Minibinder design against a Caenorhabditis auriculariae BTB domain-containing protein

The target is a BTB domain-containing protein from Caenorhabditis auriculariae, and the sequence used may cover just one domain.

Target sequence: MVFDCTVTLNVGGQLFYTRRSTLANRGENELYKIYSGQTMAESNGTYFIDRDPTLFRYILNYLRDGRVIFPDDPLIMAQLFQEAKALGLEELAEKISLSSKNATGYHDFKF

The binder is a 69-residue minibinder with two helices.

Starting design: SSEDERFLRILRRYLAQLKRQLREAQRAVEAAEPGSEEGRAAERRVKRLRRAIESSKEFIEKFAEALAQ

Structure prediction before any mutation:
């Protein structure tokens, strides 16, 4: 289906695959610009995101499910905050900065 | 608490590491020939590090505010 096809994202050299509609789930942000057509694909049809891919799965999980789970690690939290700010995901950034860990030592946000 | 203070110490150490990396990247810009790819790559790294430093400072401030509540 052309409307909700698979989109290939190249994040700093690592490929991620998601449904196009996933990019629209959490309001306007840098990933929403791909959905809306404001960001152009590369000649090979992929969308390049000039970011480190290490924590990008958390961003996609946030967009997919409105929920993100990650360990209570100050470096992971600081770096995920940086990525959320860079991608214009302000609600996610706010939640990370206000978070407290659960009994298992993980953060689990539902939006 | 002592756990919260440890958390802040780790964050501040990370910020210090980013600042050191910024100085290294700035030196690479100065050492590169004008118009070279090495110089352009170093300039992109400087921009990324400045953004990371600003985000890290913002995160530390927000974390400290949350602890005061």

The site centres on a helical stretch of the target, where P74, L75, M77, A78 and F81 form a nonpolar patch beside polar Q82 and K85. I96 and S97 adjoin it from another helix, and charged residues such as D72 lie at the rim. All structures and binding changes here are computational predictions, unconfirmed by measurement. Each step is compared with the parent, meaning the best design up to that point.

Step 1. A52G and F63K alter binder helix 2, where A52 grazes target Q82 and F63 grazes target S97. The variant is predicted to bind far more tightly and becomes the parent. The G52 backbone hydrogen-bonds to Q82, K63 hydrogen-bonds to the backbone of target S99, and binder R48 gains a salt bridge with target D50. Glycine may let the helix approach more closely, while lysine seems better suited to a polar loop than an underused aromatic ring. Their contributions cannot be separated.

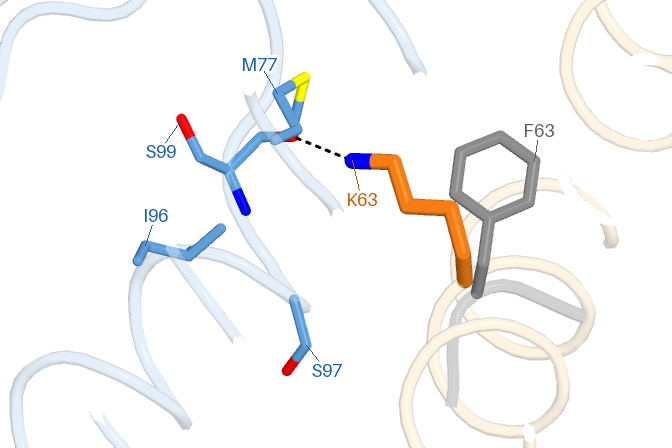
F63K near target M77, I96, S97 and S99, with the old side chain gray, the new one orange and target residues blue. Each close-up shows one of several predicted models, with close polar atoms joined by dashes; a bond that most other predictions lack is treated as absent in the text.

Step 2. E3Q and F7Y alter helix 1. In the parent, E3 forms a salt bridge with target K101, and F7 rests against target P74 and M77. The predicted binding outlook is negative, so the parent stays. Q3 only brushes K101, and Y7 keeps P74 but loses M77. Either the missing charge pair or the reduced nonpolar contact could account for the decline.

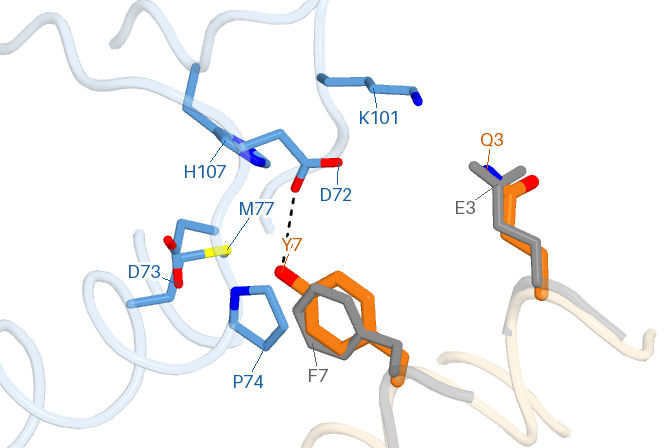
F7Y and E3Q with target D72, D73, P74, M77, K101 and H107.

Step 3. K63Y replaces the lysine bonded to the target S99 backbone, and L67F replaces a leucine with no lasting target contact. Predicted binding suffers greatly, and both are dropped. Neither ring settles against the target, although binder S56 gains a hydrogen bond to target Q82. Losing the S99 bond is a plausible cause, consistent with the little contact an aromatic residue makes at 63 in the starting design.

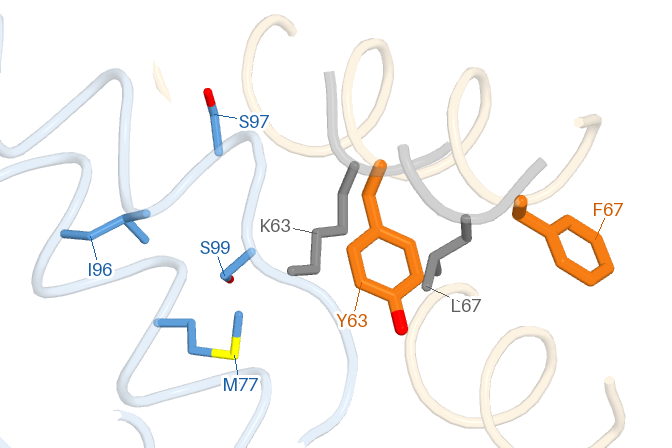
K63Y and L67F with target M77, I96, S97 and S99.

Step 4. The mutations are F7I, F59L and K63Q. F7 lies on target P74 and M77, F59 nestles among target M77, A78, F81, I96 and S97, and K63 bonds to the S99 backbone. Here the combination sharply lowers predicted binding and is not kept. The model cannot place the binder reliably, so the new contacts are unknown. Shrinking two aromatic residues may leave the nonpolar patch poorly covered, and glutamine may lack the reach or charge of lysine.

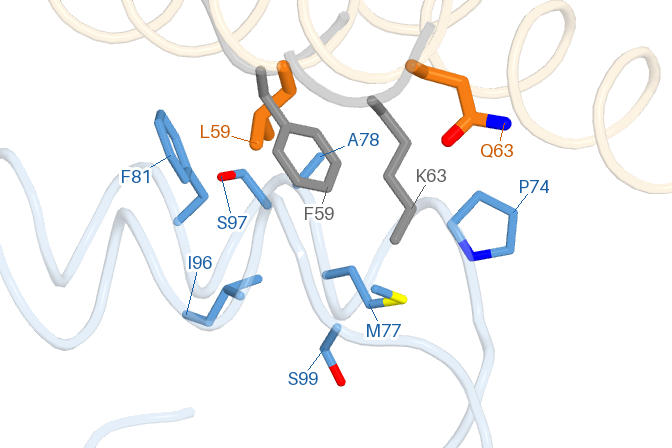
F59L and K63Q overlaid on the parent's pose, with target P74, M77, A78, F81, I96, S97 and S99.

Step 5. Y14F, G52N and E58K come together. Y14 contacts target L75 and A78, and both Y14 and the G52 backbone hydrogen-bond to target Q82. E58 leans on target F81 and pairs with K85. With these mutations, affinity will probably decrease steeply, and the parent is retained. No dependable binding mode emerges. Each is a possible cause: F14 lacks the hydroxyl, N52 adds bulk at a close approach, and K58 brings a positive charge toward K85.

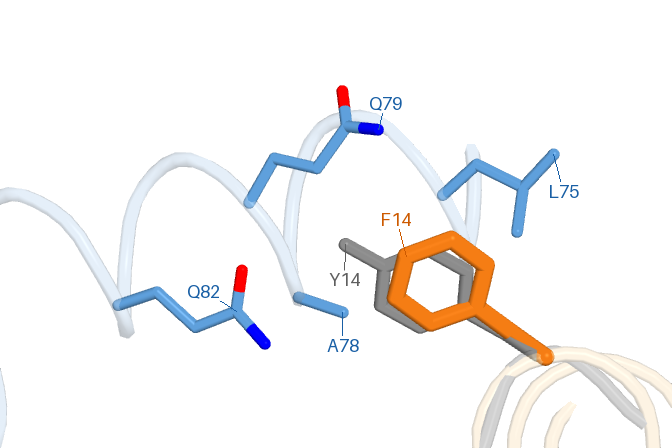
Y14F overlaid on the parent's pose, with target L75, A78, Q79 and Q82.

Step 6. E58Q and F59I change neighbours that between them hold the salt bridge to target K85 and the packing around target M77, A78, F81, I96 and S97. The variant is predicted to bind far more loosely and is set aside. It docks differently, with Q58 making no stable contact and I59 touching only F81. Neutral glutamine cannot form a salt bridge, and short, branched isoleucine probably cannot span the surface that the ring covers.

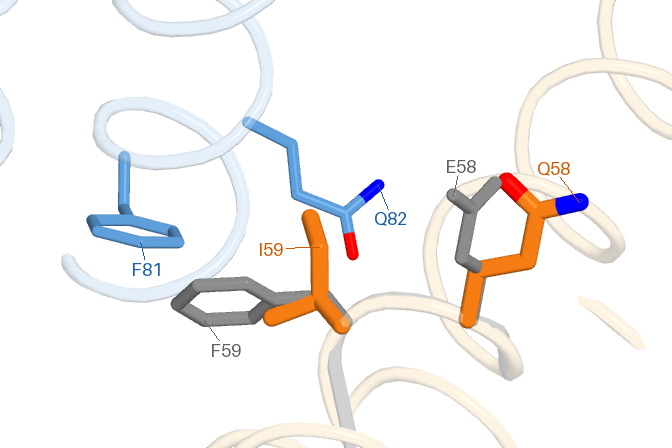
F59I and E58Q with target F81 and Q82, the parent binder overlaid on the variant's pose.

Step 7. E58R and F59M again replace the partner of target K85 and the ring lying between target M77 and F81. The computed outlook for binding is strongly negative, and neither is kept. The binder's placement is uncertain. Arginine may repel K85, and methionine, though nonpolar, is flexible and lacks a broad, flat face.

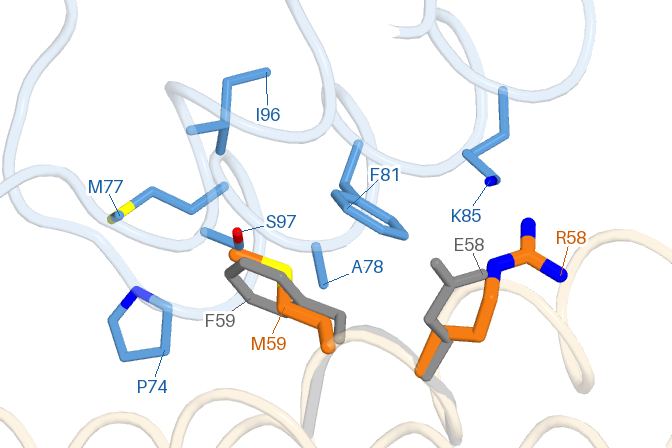
F59M and E58R overlaid on the parent's pose, with target P74, M77, A78, F81, K85, I96 and S97.

Step 8. E58Q is now paired with F59L, at the two positions that flank target F81 and also reach K85 and I96. Modelled binding suffers heavily, leaving the parent unchanged. The prediction settles on no trustworthy arrangement. Keeping roughly the shape of glutamate and the nonpolar character of phenylalanine appears insufficient, though either mutation might dominate.

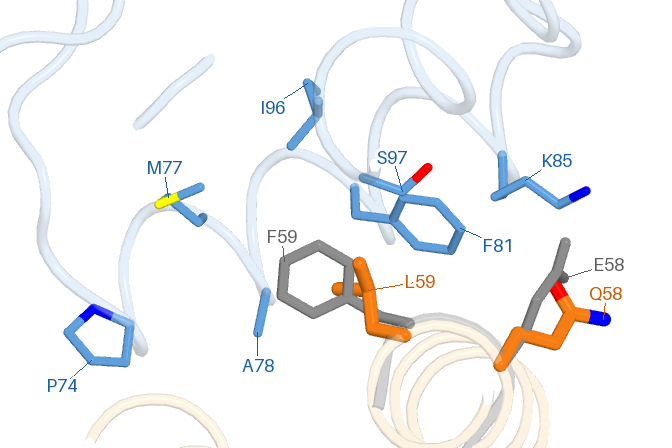
F59L and E58Q overlaid on the parent's pose, with target P74, M77, A78, F81, K85, I96 and S97.

Step 9. F7Y and F59L change two rings that share target M77, with F7 also touching P74 and F59 also touching A78, F81, I96 and S97. Here predicted binding falls a long way, and the pair is discarded. Y7 keeps P74 and M77, adds contact with target D73 and hydrogen-bonds to D72. L59 retains its other partners but loses I96. Since Y7 gains contacts and accompanies a smaller decline in step 2, incomplete filling by leucine is the likelier explanation.

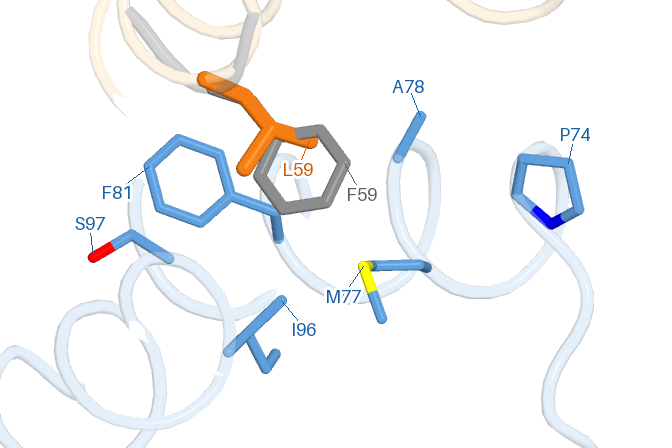
F59L with target P74, M77, A78, F81, I96 and S97.

Step 10. E58R joins F59L, replacing the acid paired with target K85 and the ring that reaches target I96. Affinity is expected to decrease greatly, so the parent stands. No reliable complex is modelled. Charge repulsion and reduced packing may both contribute, as suggested for step 7.

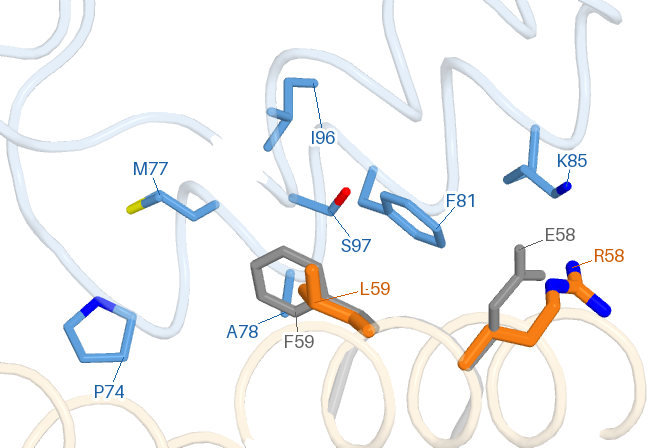
F59L and E58R overlaid on the parent's pose, with target P74, M77, A78, F81, K85, I96 and S97.

Step 11. The mutations are I10T, R48Q and S55A. I10 contacts target P74 and L75, R48 forms a salt bridge with target D50, and S55 sits against target F81 and Q82. The variant is predicted to bind more tightly and becomes the new parent. T10 and A55 keep the same partners, while Q48 hydrogen-bonds to both the side chain and backbone of D50. Alanine favours a helix and may suit the face of F81 better than a hydroxyl does, and glutamine may fit the D50 loop well. No mutation can be credited individually.

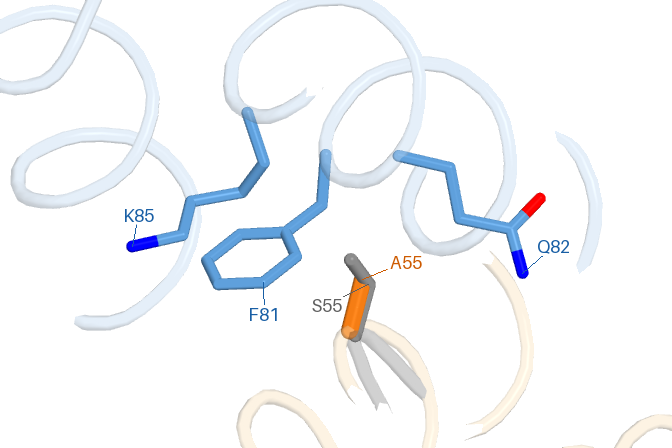
S55A with target F81, Q82 and K85.

Step 12. L18V, F59L and K63R are applied together. L18 just skims target Q82, F59 covers the patch around target M77 and F81, and K63 bonds to the target S99 backbone. The predicted binding outlook is very unfavourable, and none is carried forward. The binding geometry is unresolved. Arginine preserves the charge at 63, but F59L recurs from earlier large declines, so little can be concluded about R63 or V18.

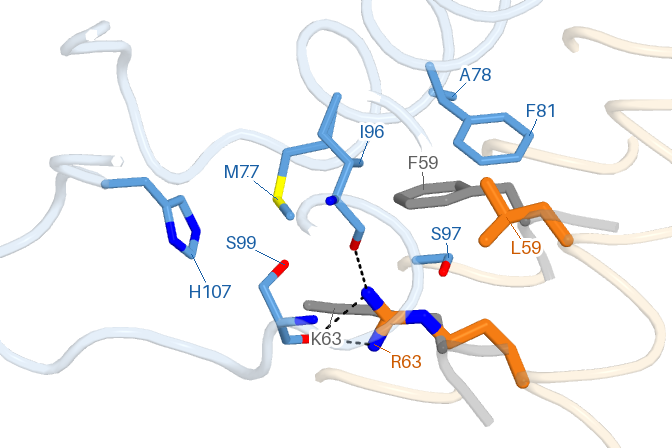
F59L and K63R with target M77, A78, F81, I96, S97, S99 and H107.

Step 13. L18E, A55L and K62E come next. L18 lightly touches target Q82, A55 sits against target F81 and Q82, and K62 contacts target S97 and forms a salt bridge with E94. Computed binding suffers badly, and the parent remains. New hydrogen bonds link binder E18 and S56 to Q82, E62 to S97, and K63 to target S99 and the I96 backbone, while L55 extends to K85. However, the E94 salt bridge disappears, and binder Y14 loses its bond and packing with Q82. Charge reversal near E94 and crowding at 55 may outweigh the added bonds.

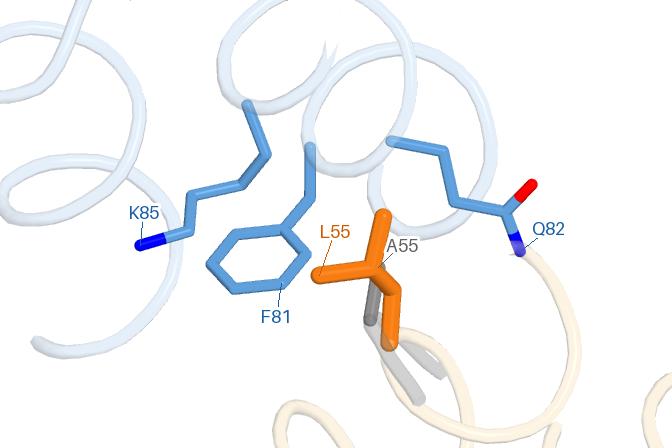
A55L with target F81, Q82 and K85.

Step 14. The mutations are E3Y, A55W and F59D. E3 pairs with target K101 but lies near the like-charged D72, A55 contacts target F81 and Q82, and F59 fills the nonpolar patch. Here the set greatly lowers predicted binding and is dropped. The binder shifts: Y3 bonds to D72 and rests on K101, W55 lies on target K85 and A86, and D59 keeps F81 and bonds to S97. Binder L11 leaves target P74, E58 leaves F81, and Y14 loses its Q82 bond. Tryptophan is probably too bulky here, and aspartate is a poor match for nonpolar surroundings.

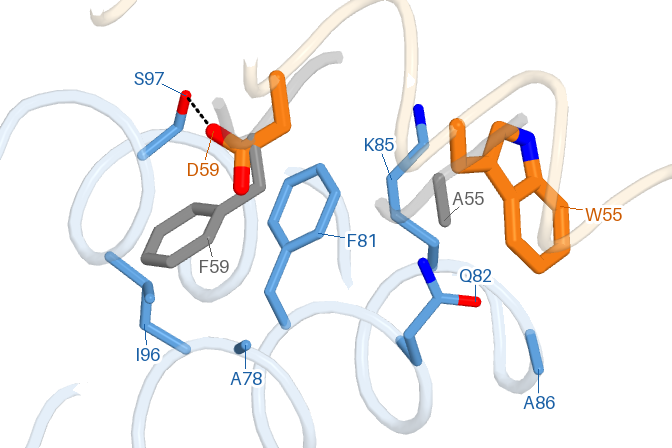
F59D and A55W with target A78, F81, Q82, K85, A86, I96 and S97.

Step 15. E30R and E65A replace two binder glutamates that have no persistent target contact. Affinity will probably stay about the same, and the parent is kept. Neither new residue engages the target, which likely explains why a sizeable change in charge matters so little.

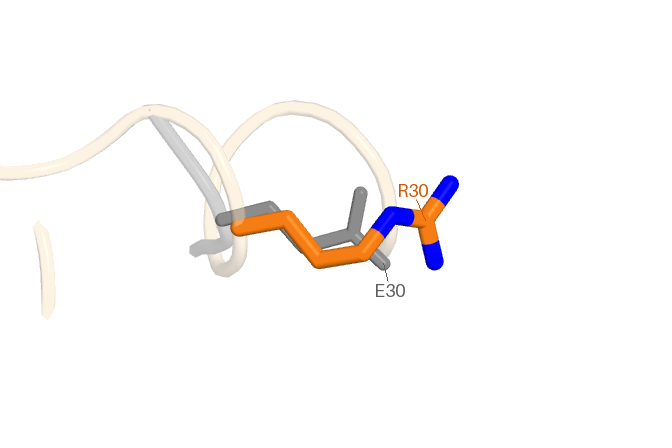
E30R, with no target residue close enough to draw.

Step 16. A25T and R50K change one residue in each binder helix, neither in regular contact with the target. Predicted binding is on par with the parent, which stays. T25 and K50 also remain clear of the interface, so these modest substitutions presumably leave it undisturbed.

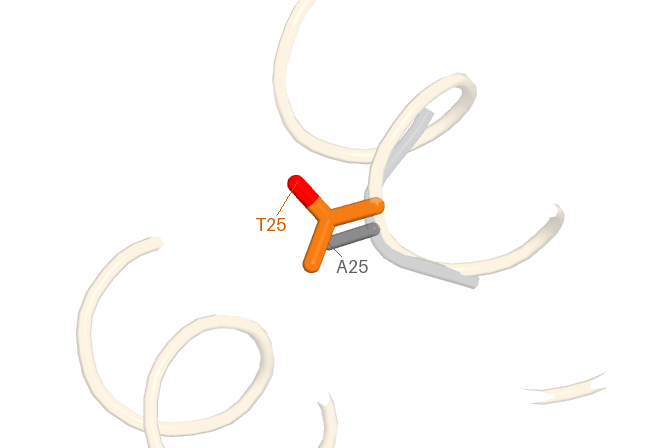
A25T, with no target residue near enough to show.

The best design overall comes from step 11 and carries I10T, R48Q, A52G, S55A and F63K. It is predicted to bind far better than the starting design, and its interface is modelled with confidence.

Final design: SSEDERFLRTLRRYLAQLKRQLREAQRAVEAAEPGSEEGRAAERRVKQLRRGIEASKEFIEKKAEALAQ

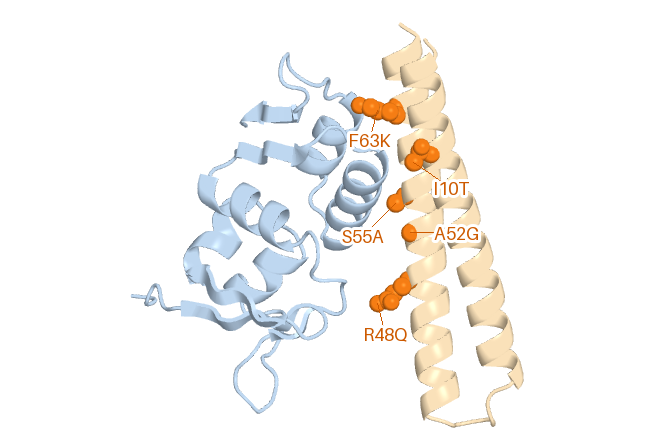
The final complex, with the target pale blue, the binder pale orange and side chains that differ from the start as orange spheres.

The predictions favour a binder that covers the target's nonpolar patch with phenylalanine at 59, reaching M77, A78, F81, I96 and S97. Every variant replacing it fares far worse, although each also carries other mutations. Binder F7, T10 and L11 cover target P74, while Y14 lies on L75 and A78 and hydrogen-bonds to Q82. Beside target F81 and Q82, the favoured residues are small: glycine at 52 and alanine at 55.

At the rim, the predictions favour matched polar partners: binder E3 with target K101, E58 with K85, K62 with E94, Q48 with D50, and K63 with the S99 backbone. They argue against smaller or charged residues at 59, bulk at 52 or 55, an aromatic at 63, and removal or reversal of the charges at 3, 58 and 62. These preferences are inferred from combined mutations, and extra hydrogen bonds do not appear to compensate when the central packing or charge pairs are disrupted.